# A Minibinder on the Surface of a MarR Regulator

The surface we are looking at belongs to a MarR family transcriptional regulator from Nocardia, and it is built mostly of helices. One offers valines and a leucine, with aspartates at one end and arginines at the other. Another, near the C-terminus, adds leucines and alanines, while a further patch mixes small nonpolar side chains with charged ones.

Here is the target: MTRTCSSNGHTRTHNSSVRRTGRYSPESVRPTYIVSLCNNSGVQQTQVTTPDDIVVNLLVTAGRLTRLAGVISGEELPRAVMRALAVLDEHGAVRVSEFARIDRCSQPAATALIARLVADGYATRRSDPADSRAVLVELTPSGRDRLTAARRAFGAAIVSRLTGFDQARLARMDADMSELLEALKTAARQ

And here is our starting binder, with 63 residues and three helices: SESEVKSFLTSLVVRLAKAYIEDDEDLDDDEKEAAKSFAEAAKKAKSAEEALDILLSFLNFFQ

The predicted pose of the binder on its target:
């Protein structure tokens, strides 16, 4: 679950090999080369970027941007802890087993993450009103504030290093991504 | 149709997981296993809403 690169003395380089150039496409994320037809020789190989490929690339890029923001913002919390805050923010009060299912971690790992959040004051445990034997976990105001602060710091860290991205351009990018998200939610609910 | 949307979202999760496992230098072994788990869950999704929930959980996990 948690990265081990720092704890074992491993150093990960982010530099990609030559084989990751635009001429080479990994099977899982494959930028589709567009080969224009040549009017002189009849080169007939045509390959276009499909809407599916574009969406995959947008989502991969968004994930890479989010991880980069964490690095350049100097976020102190482990990624697993930040992820746990986000799960509780989105899902509200949940049982430990439900948290483990959502976070796709073992129940012992979920218990340890939740204990960490409780010790830091970011989450609380309480009895489920519908079943007093069940324990619910939810964010405290401090935990919500911590998540909000981290997200704000991510944005600030990226913006402070940008040139050429004015407010209007960023607002358009945000609107397009938000519209895509809402379209997917609508389609899934029909 | 709902079936077409489910298939599309399942495909997205599977392709994202492959991309993260093969092309992301920053993932450790545990994170790679999580990506595989998300892909397997998406293949078993029973509805488009479940597939979307899995996609959103994937994105949250790797942020």

Every structure and every effect on binding that follows is computed, with nothing measured. Each design makes its replacements in the parent sequence, meaning the best one so far.

## Around the target's R67 and E90

We begin with L9→W in the binder's first helix and D24→W in the loop after it, and the design is far less likely to bind, by the model. In the parent sequence, L9 grazes the target's L184 and A188, and D24 forms a salt bridge with its R67. With the tryptophans, the binder cannot be placed reliably. Added bulk or lost charge could be responsible, and we keep neither replacement.

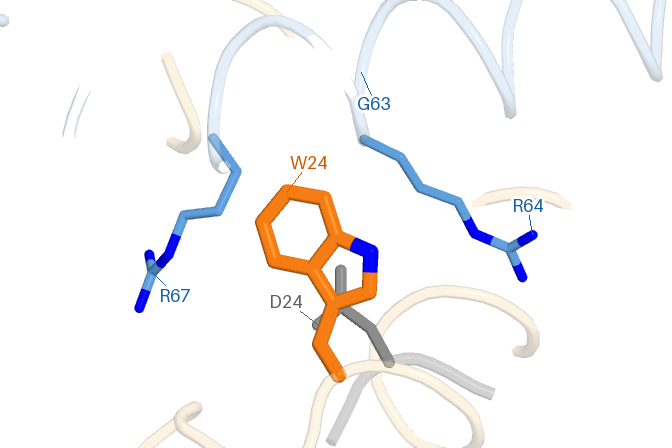
D24→W beside target G63, R64 and R67, with the old side chain gray, the new one orange and target residues blue. Each close-up shows one of several predicted models, with close polar atoms joined by dashes; only those that persist from model to model count as bonds in the text.

Next, N60→I in the third helix is predicted to improve binding. The asparagine only brushes the target's R83, A86 and V87, whereas isoleucine rests against its E90. Glutamate has a nonpolar stem beneath its charge, which plausibly suits a hydrophobic neighbour. This design becomes the parent sequence.

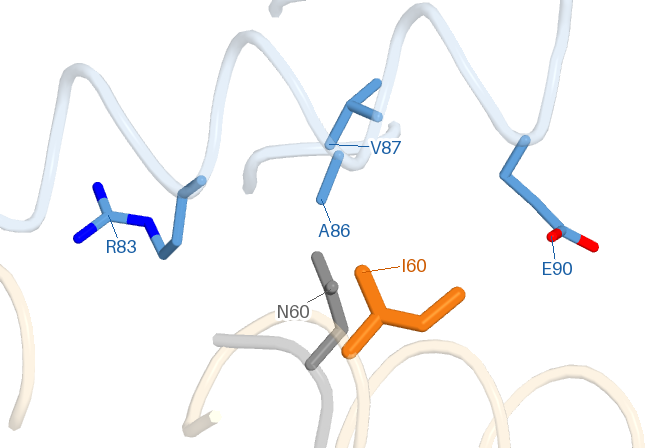
N60→I with target R83, A86, V87 and E90.

Pairing L52→I with I60→M, both in the third helix, gives a poorer predicted binder. L52 lies against the target's L184, K185 and A188, and isoleucine, which branches closer to the backbone, loses K185. Methionine keeps target E90 and adds A86 and V87, so touching more residues is no guarantee of a gain. We cannot separate the two effects, and the parent sequence stays.

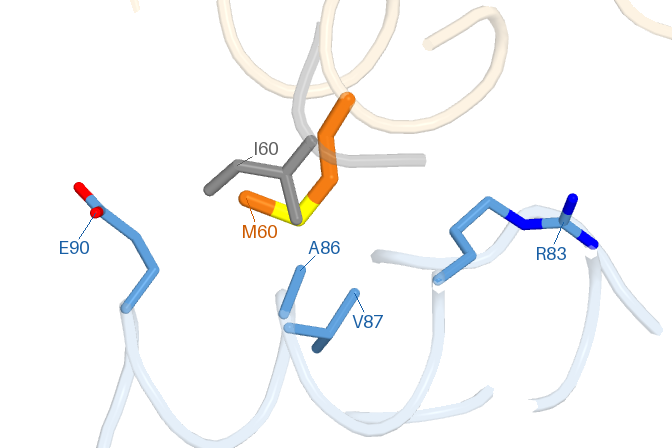
I60→M among target R83, A86, V87 and E90.

In the second helix, E31→R and A34→R leave predicted binding about the same. Reversing the charge at 31 removes salt bridges to the target's R67 and R79. The new R34 pairs with target D103 and hydrogen-bonds to the backbone of D103 and R104, but sits near the positive R83. Elsewhere, binder I60 and F62 gain packing while R15, Y20 and D24 lose contacts. Gains and losses may cancel, and neither replacement goes forward.

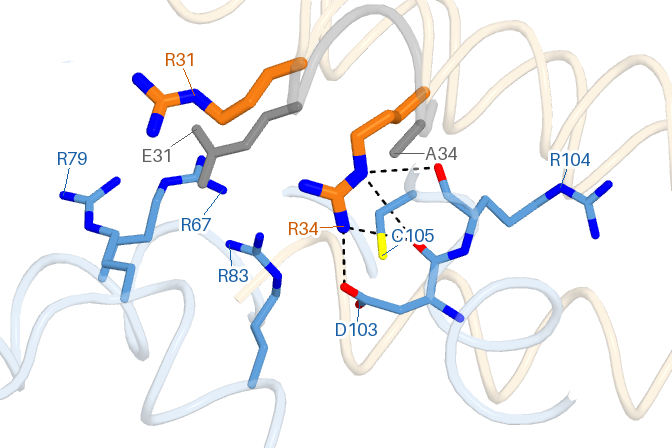
A34→R and E31→R with target R67, R79, R83, D103 and R104.

Now take L27→G in the loop together with I60→N. This design is predicted to bind more weakly, and we set it aside. Glycine gives up a faint contact with target R67 and may loosen the loop. Asparagine hydrogen-bonds to target E90 where isoleucine packs, and the binder's R15 and Q63 lose, respectively, a salt bridge to D52 and contact with T66. The result fits the earlier preference for isoleucine, though glycine may contribute.

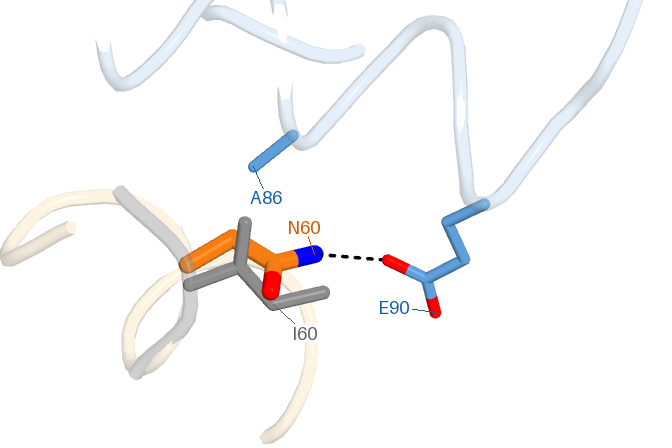
I60→N next to target A86 and E90.

## The R104 loop and the target's nonpolar patches

With F38→P in the second helix, we get a much poorer predicted binder. The phenylalanine ring leans on the target's R104, while the proline design has no dependable bound arrangement. Proline removes the ring and also lacks the backbone hydrogen that a helix uses, so the damage may extend to the binder's fold. F38 stays.

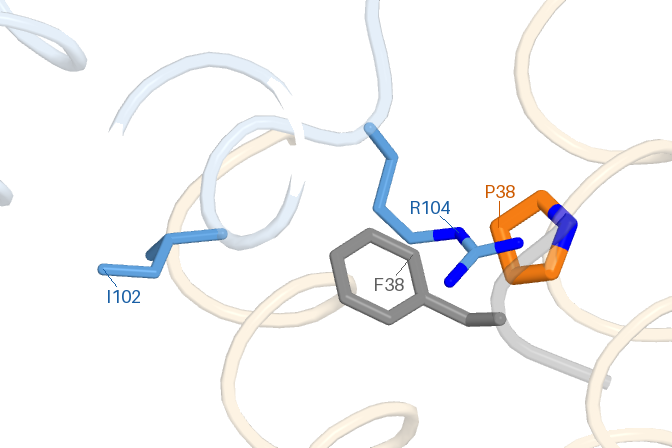
F38→P near target I102 and R104.

V5→I in the first helix, combined with I60→N, is predicted to impair binding. Either side chain at 5 meets the target's A187. Asparagine at 60 trades packing against target E90 for glancing contact with R83, A86 and V87, and the binder shifts. Undoing the isoleucine is the likelier cause, since we have seen that difference in isolation. We retain the parent sequence.

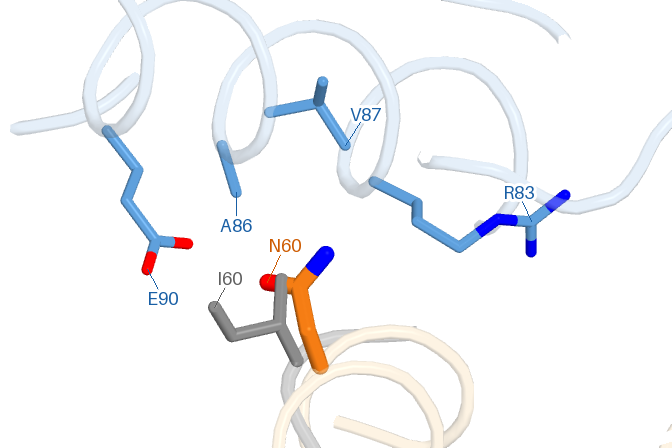
I60→N with target R83, A86, V87 and E90.

What about L12→I in the first helix and L56→F in the third? The model makes this design less likely to bind. L12 spans the target's V55, V56 and L59, but isoleucine reaches only V55. Phenylalanine firms up a light contact with target L181 and K185. Meanwhile binder R15 gains packing against D53, and binder E49 loses it against R189. Leucine's shape may fit the nonpolar patch better, although the pair cannot establish that, and both are dropped.

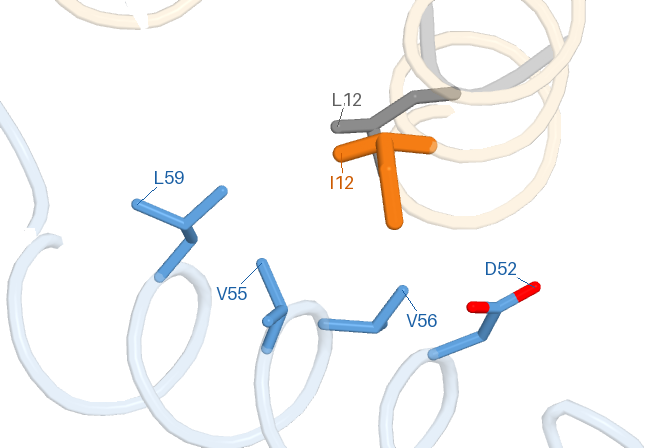
L12→I facing target D52, V55, V56 and L59.

The loop replacement D26→F, made with I60→M, is about as likely to bind as the parent sequence, by the model. D26 hardly reaches target R67, whereas phenylalanine lies against it and adds a backbone hydrogen bond. Methionine covers target V87 as well as E90. Perhaps offsetting this, binder R15 and D24 lose their salt bridges to D52 and R67, and binder Q63 leaves T66. We carry neither forward.

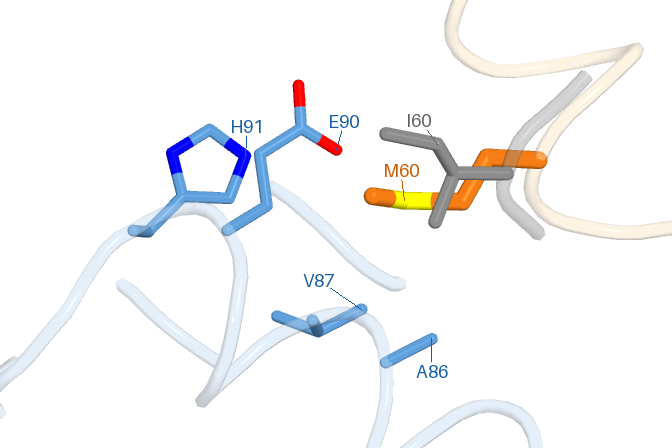
I60→M alongside target A86, V87, E90 and H91.

## The target's D52 and its C-terminal helix

F8→L, in the first helix, is predicted to bind more tightly and joins the parent sequence. Phenylalanine presses on the target's D52, which leucine only skims, and binder L12 also loses its packing against target L59. The contacts do not explain this gain, though a smaller side chain might leave the aspartate better exposed to water.

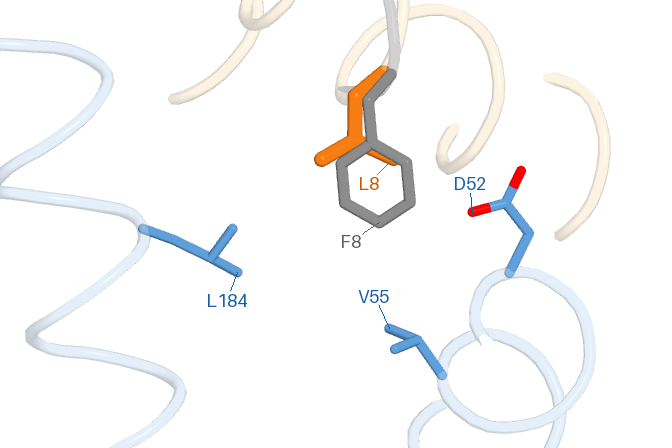
F8→L with target D52, V55 and L184.

Back in the third helix, L52→E is predicted to impair binding severely. Leucine nestles against the target's L184, K185 and A188, and with glutamate no convincing complex emerges. Even with a lysine nearby, putting a charge into this largely nonpolar contact probably costs too much in lost hydration. We keep the leucine.

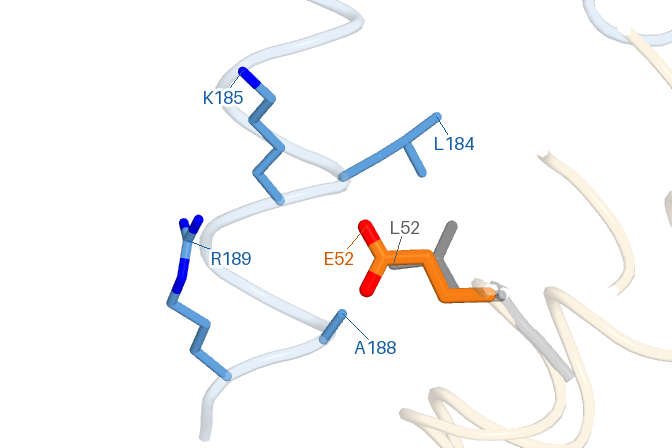
L52→E beside target L184, K185, A188 and R189.

In the same helix, A48→R and I60→P make a poorer predicted binder. Arginine preserves alanine's contact with target A188, reaches Q190, and hydrogen-bonds to the backbone of A187 and Q190. Isoleucine by now touches target A86 and E90, while proline touches A86 and V87. The binder moves, with its D23 and D24 finding salt bridges to R64 and R79. A helix distorted by proline could outweigh those additions, but that is an inference. The parent sequence stands.

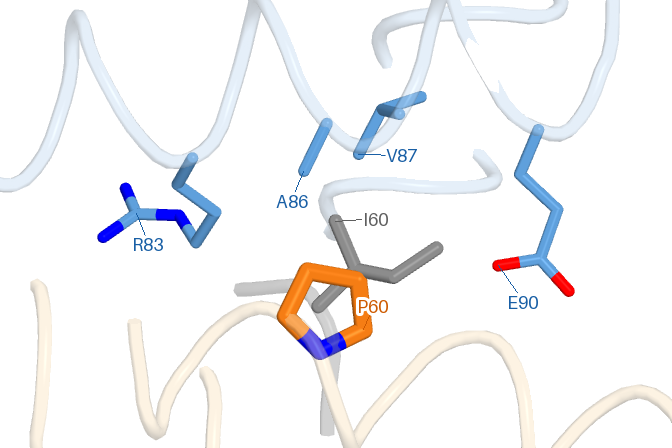
I60→P among target R83, A86, V87 and E90.

## The charged borders of the site

Now we combine A19→V in the first helix with F61→Y in the third, and the design is more likely to bind, by the model. Alanine scarcely reaches the target's V60, and the larger valine settles against it. Tyrosine maintains the ring's contact with target R83 and extends to D103, a polar setting that should suit its hydroxyl. Either or both may help, and both enter the parent sequence.

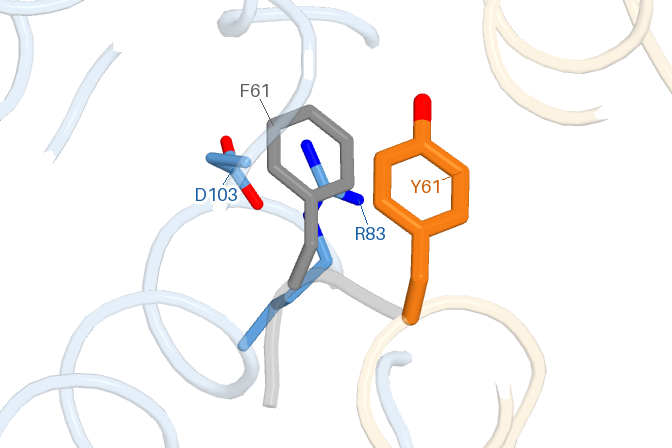
F61→Y with target R83 and D103.

The design carrying E31→G and I60→M is predicted to bind far more weakly. Glycine removes the second helix's salt bridge to target R79, while methionine adds V87 to the contacts with A86 and E90. The binder shifts, and its S37 and Y61 come away from R104 and D103. Since methionine also appears in a neutral design, suspicion falls on glycine, which sheds the charge and tends to destabilize helices. Neither is kept.

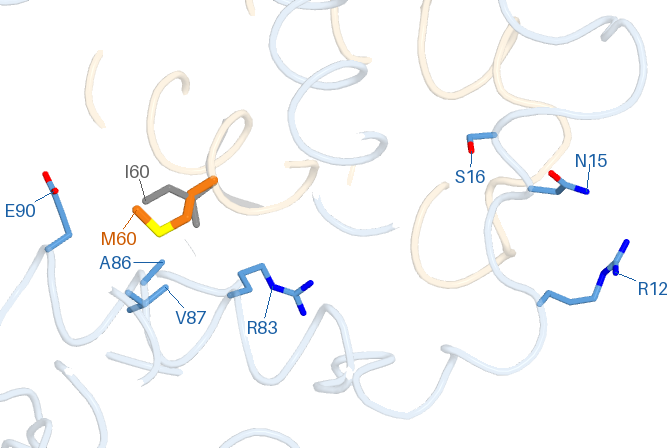
I60→M with target residues including R83, A86, V87 and E90.

R15→K in the first helix and L27→V in the loop yield a better predicted binder. Arginine bridges to the target's D52 and D53, while lysine retains the D52 bridge and the packing against V56. Neither side chain at 27 has a lasting target contact. The binder repositions, and target R67 gains a salt bridge from E31 and a backbone hydrogen bond from Q63. That new seating may be the benefit, though we cannot assign it to one replacement. We adopt both.

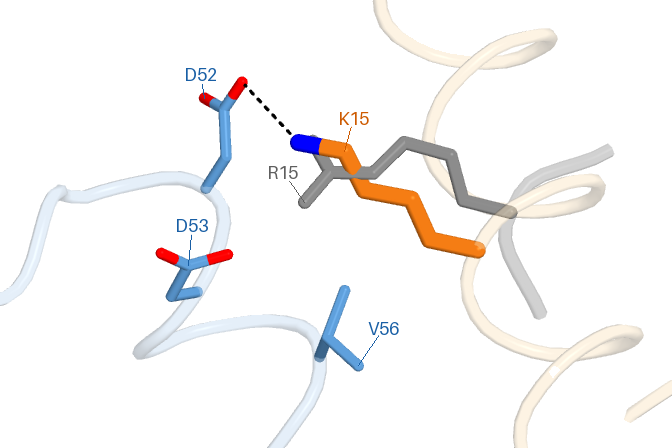
R15→K facing target D52, D53 and V56.

With E31→L and F38→Y in the second helix, the model finds binding less likely. Leucine cannot form glutamate's salt bridges to the target's R67 and R79. Tyrosine stays against target R104 and hydrogen-bonds to the backbone of I102. As the binder shifts, its S57 gains a hydrogen bond to H91, but its L16 loses V56 and its D26 loses a backbone bond to R67. The missing charge is a plausible cause, and we keep the parent sequence.

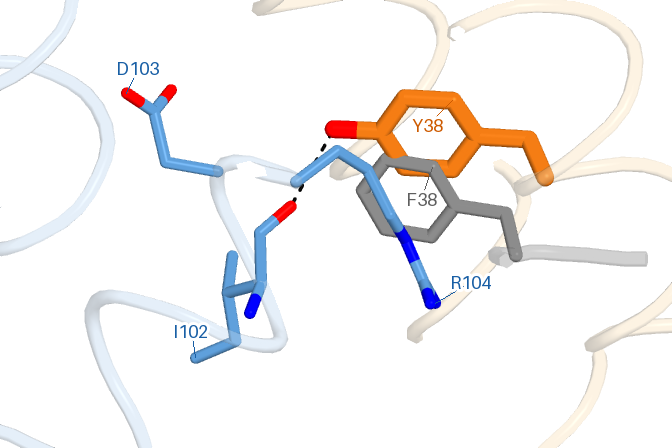
F38→Y next to target I102, D103 and R104.

In the loop, D24→E makes no appreciable difference to predicted binding. By this stage the aspartate has no persistent partner on the target, and glutamate, longer but equally charged, finds none either. D24 remains.

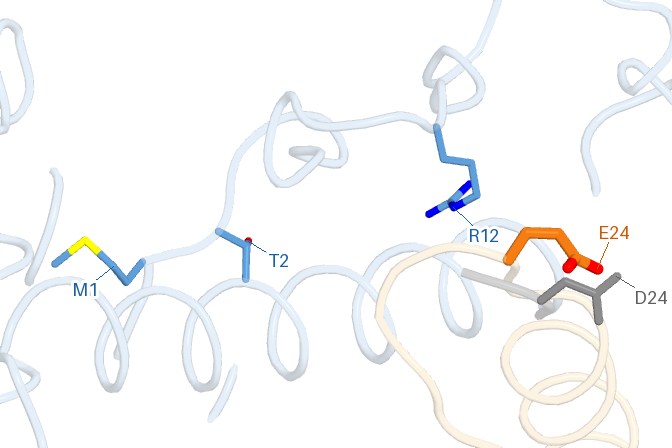
D24→E with target M1, T2 and R12.

## The interface as a whole

The best design carries F8→L, R15→K, A19→V, L27→V, N60→I and F61→Y. It is a far better predicted binder than the starting one, and its interface is modelled with confidence.

Its sequence is: SESEVKSLLTSLVVKLAKVYIEDDEDVDDDEKEAAKSFAEAAKKAKSAEEALDILLSFLIYFQ

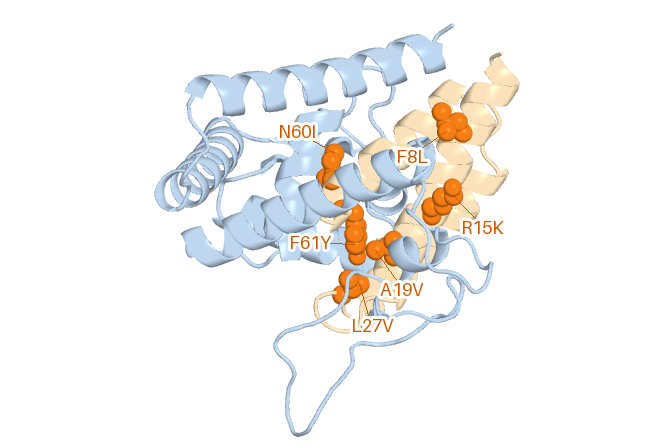
The whole final complex, with the target pale blue, the binder pale orange and side chains that differ from the start as orange spheres.

So what does this target want? The predictions favor nonpolar side chains on its nonpolar patches: binder L12, L16 and V19 along target V55, V56, L59 and V60, and binder L52 against L184, K185 and A188. They prefer isoleucine to asparagine at binder position 60, beside target A86 and E90, and leucine to phenylalanine at position 8. Those two preferences come from single replacements, whereas V19, Y61, K15 and V27 are supported only in pairs.

Around this packing, the predictions favor complementary charges, with binder K15 facing D52 and binder E31 facing R67 and R79. They also favor aromatic rings at binder positions 38 and 61, lying against the target's R104 and R83.

They argue against glutamate at binder position 52 and proline at 38. With less certainty, because the replacements come paired, they also discourage tryptophans at 9 and 24, isoleucine at 12 or 52, proline at 60, and glycine or leucine in place of the acid at 31.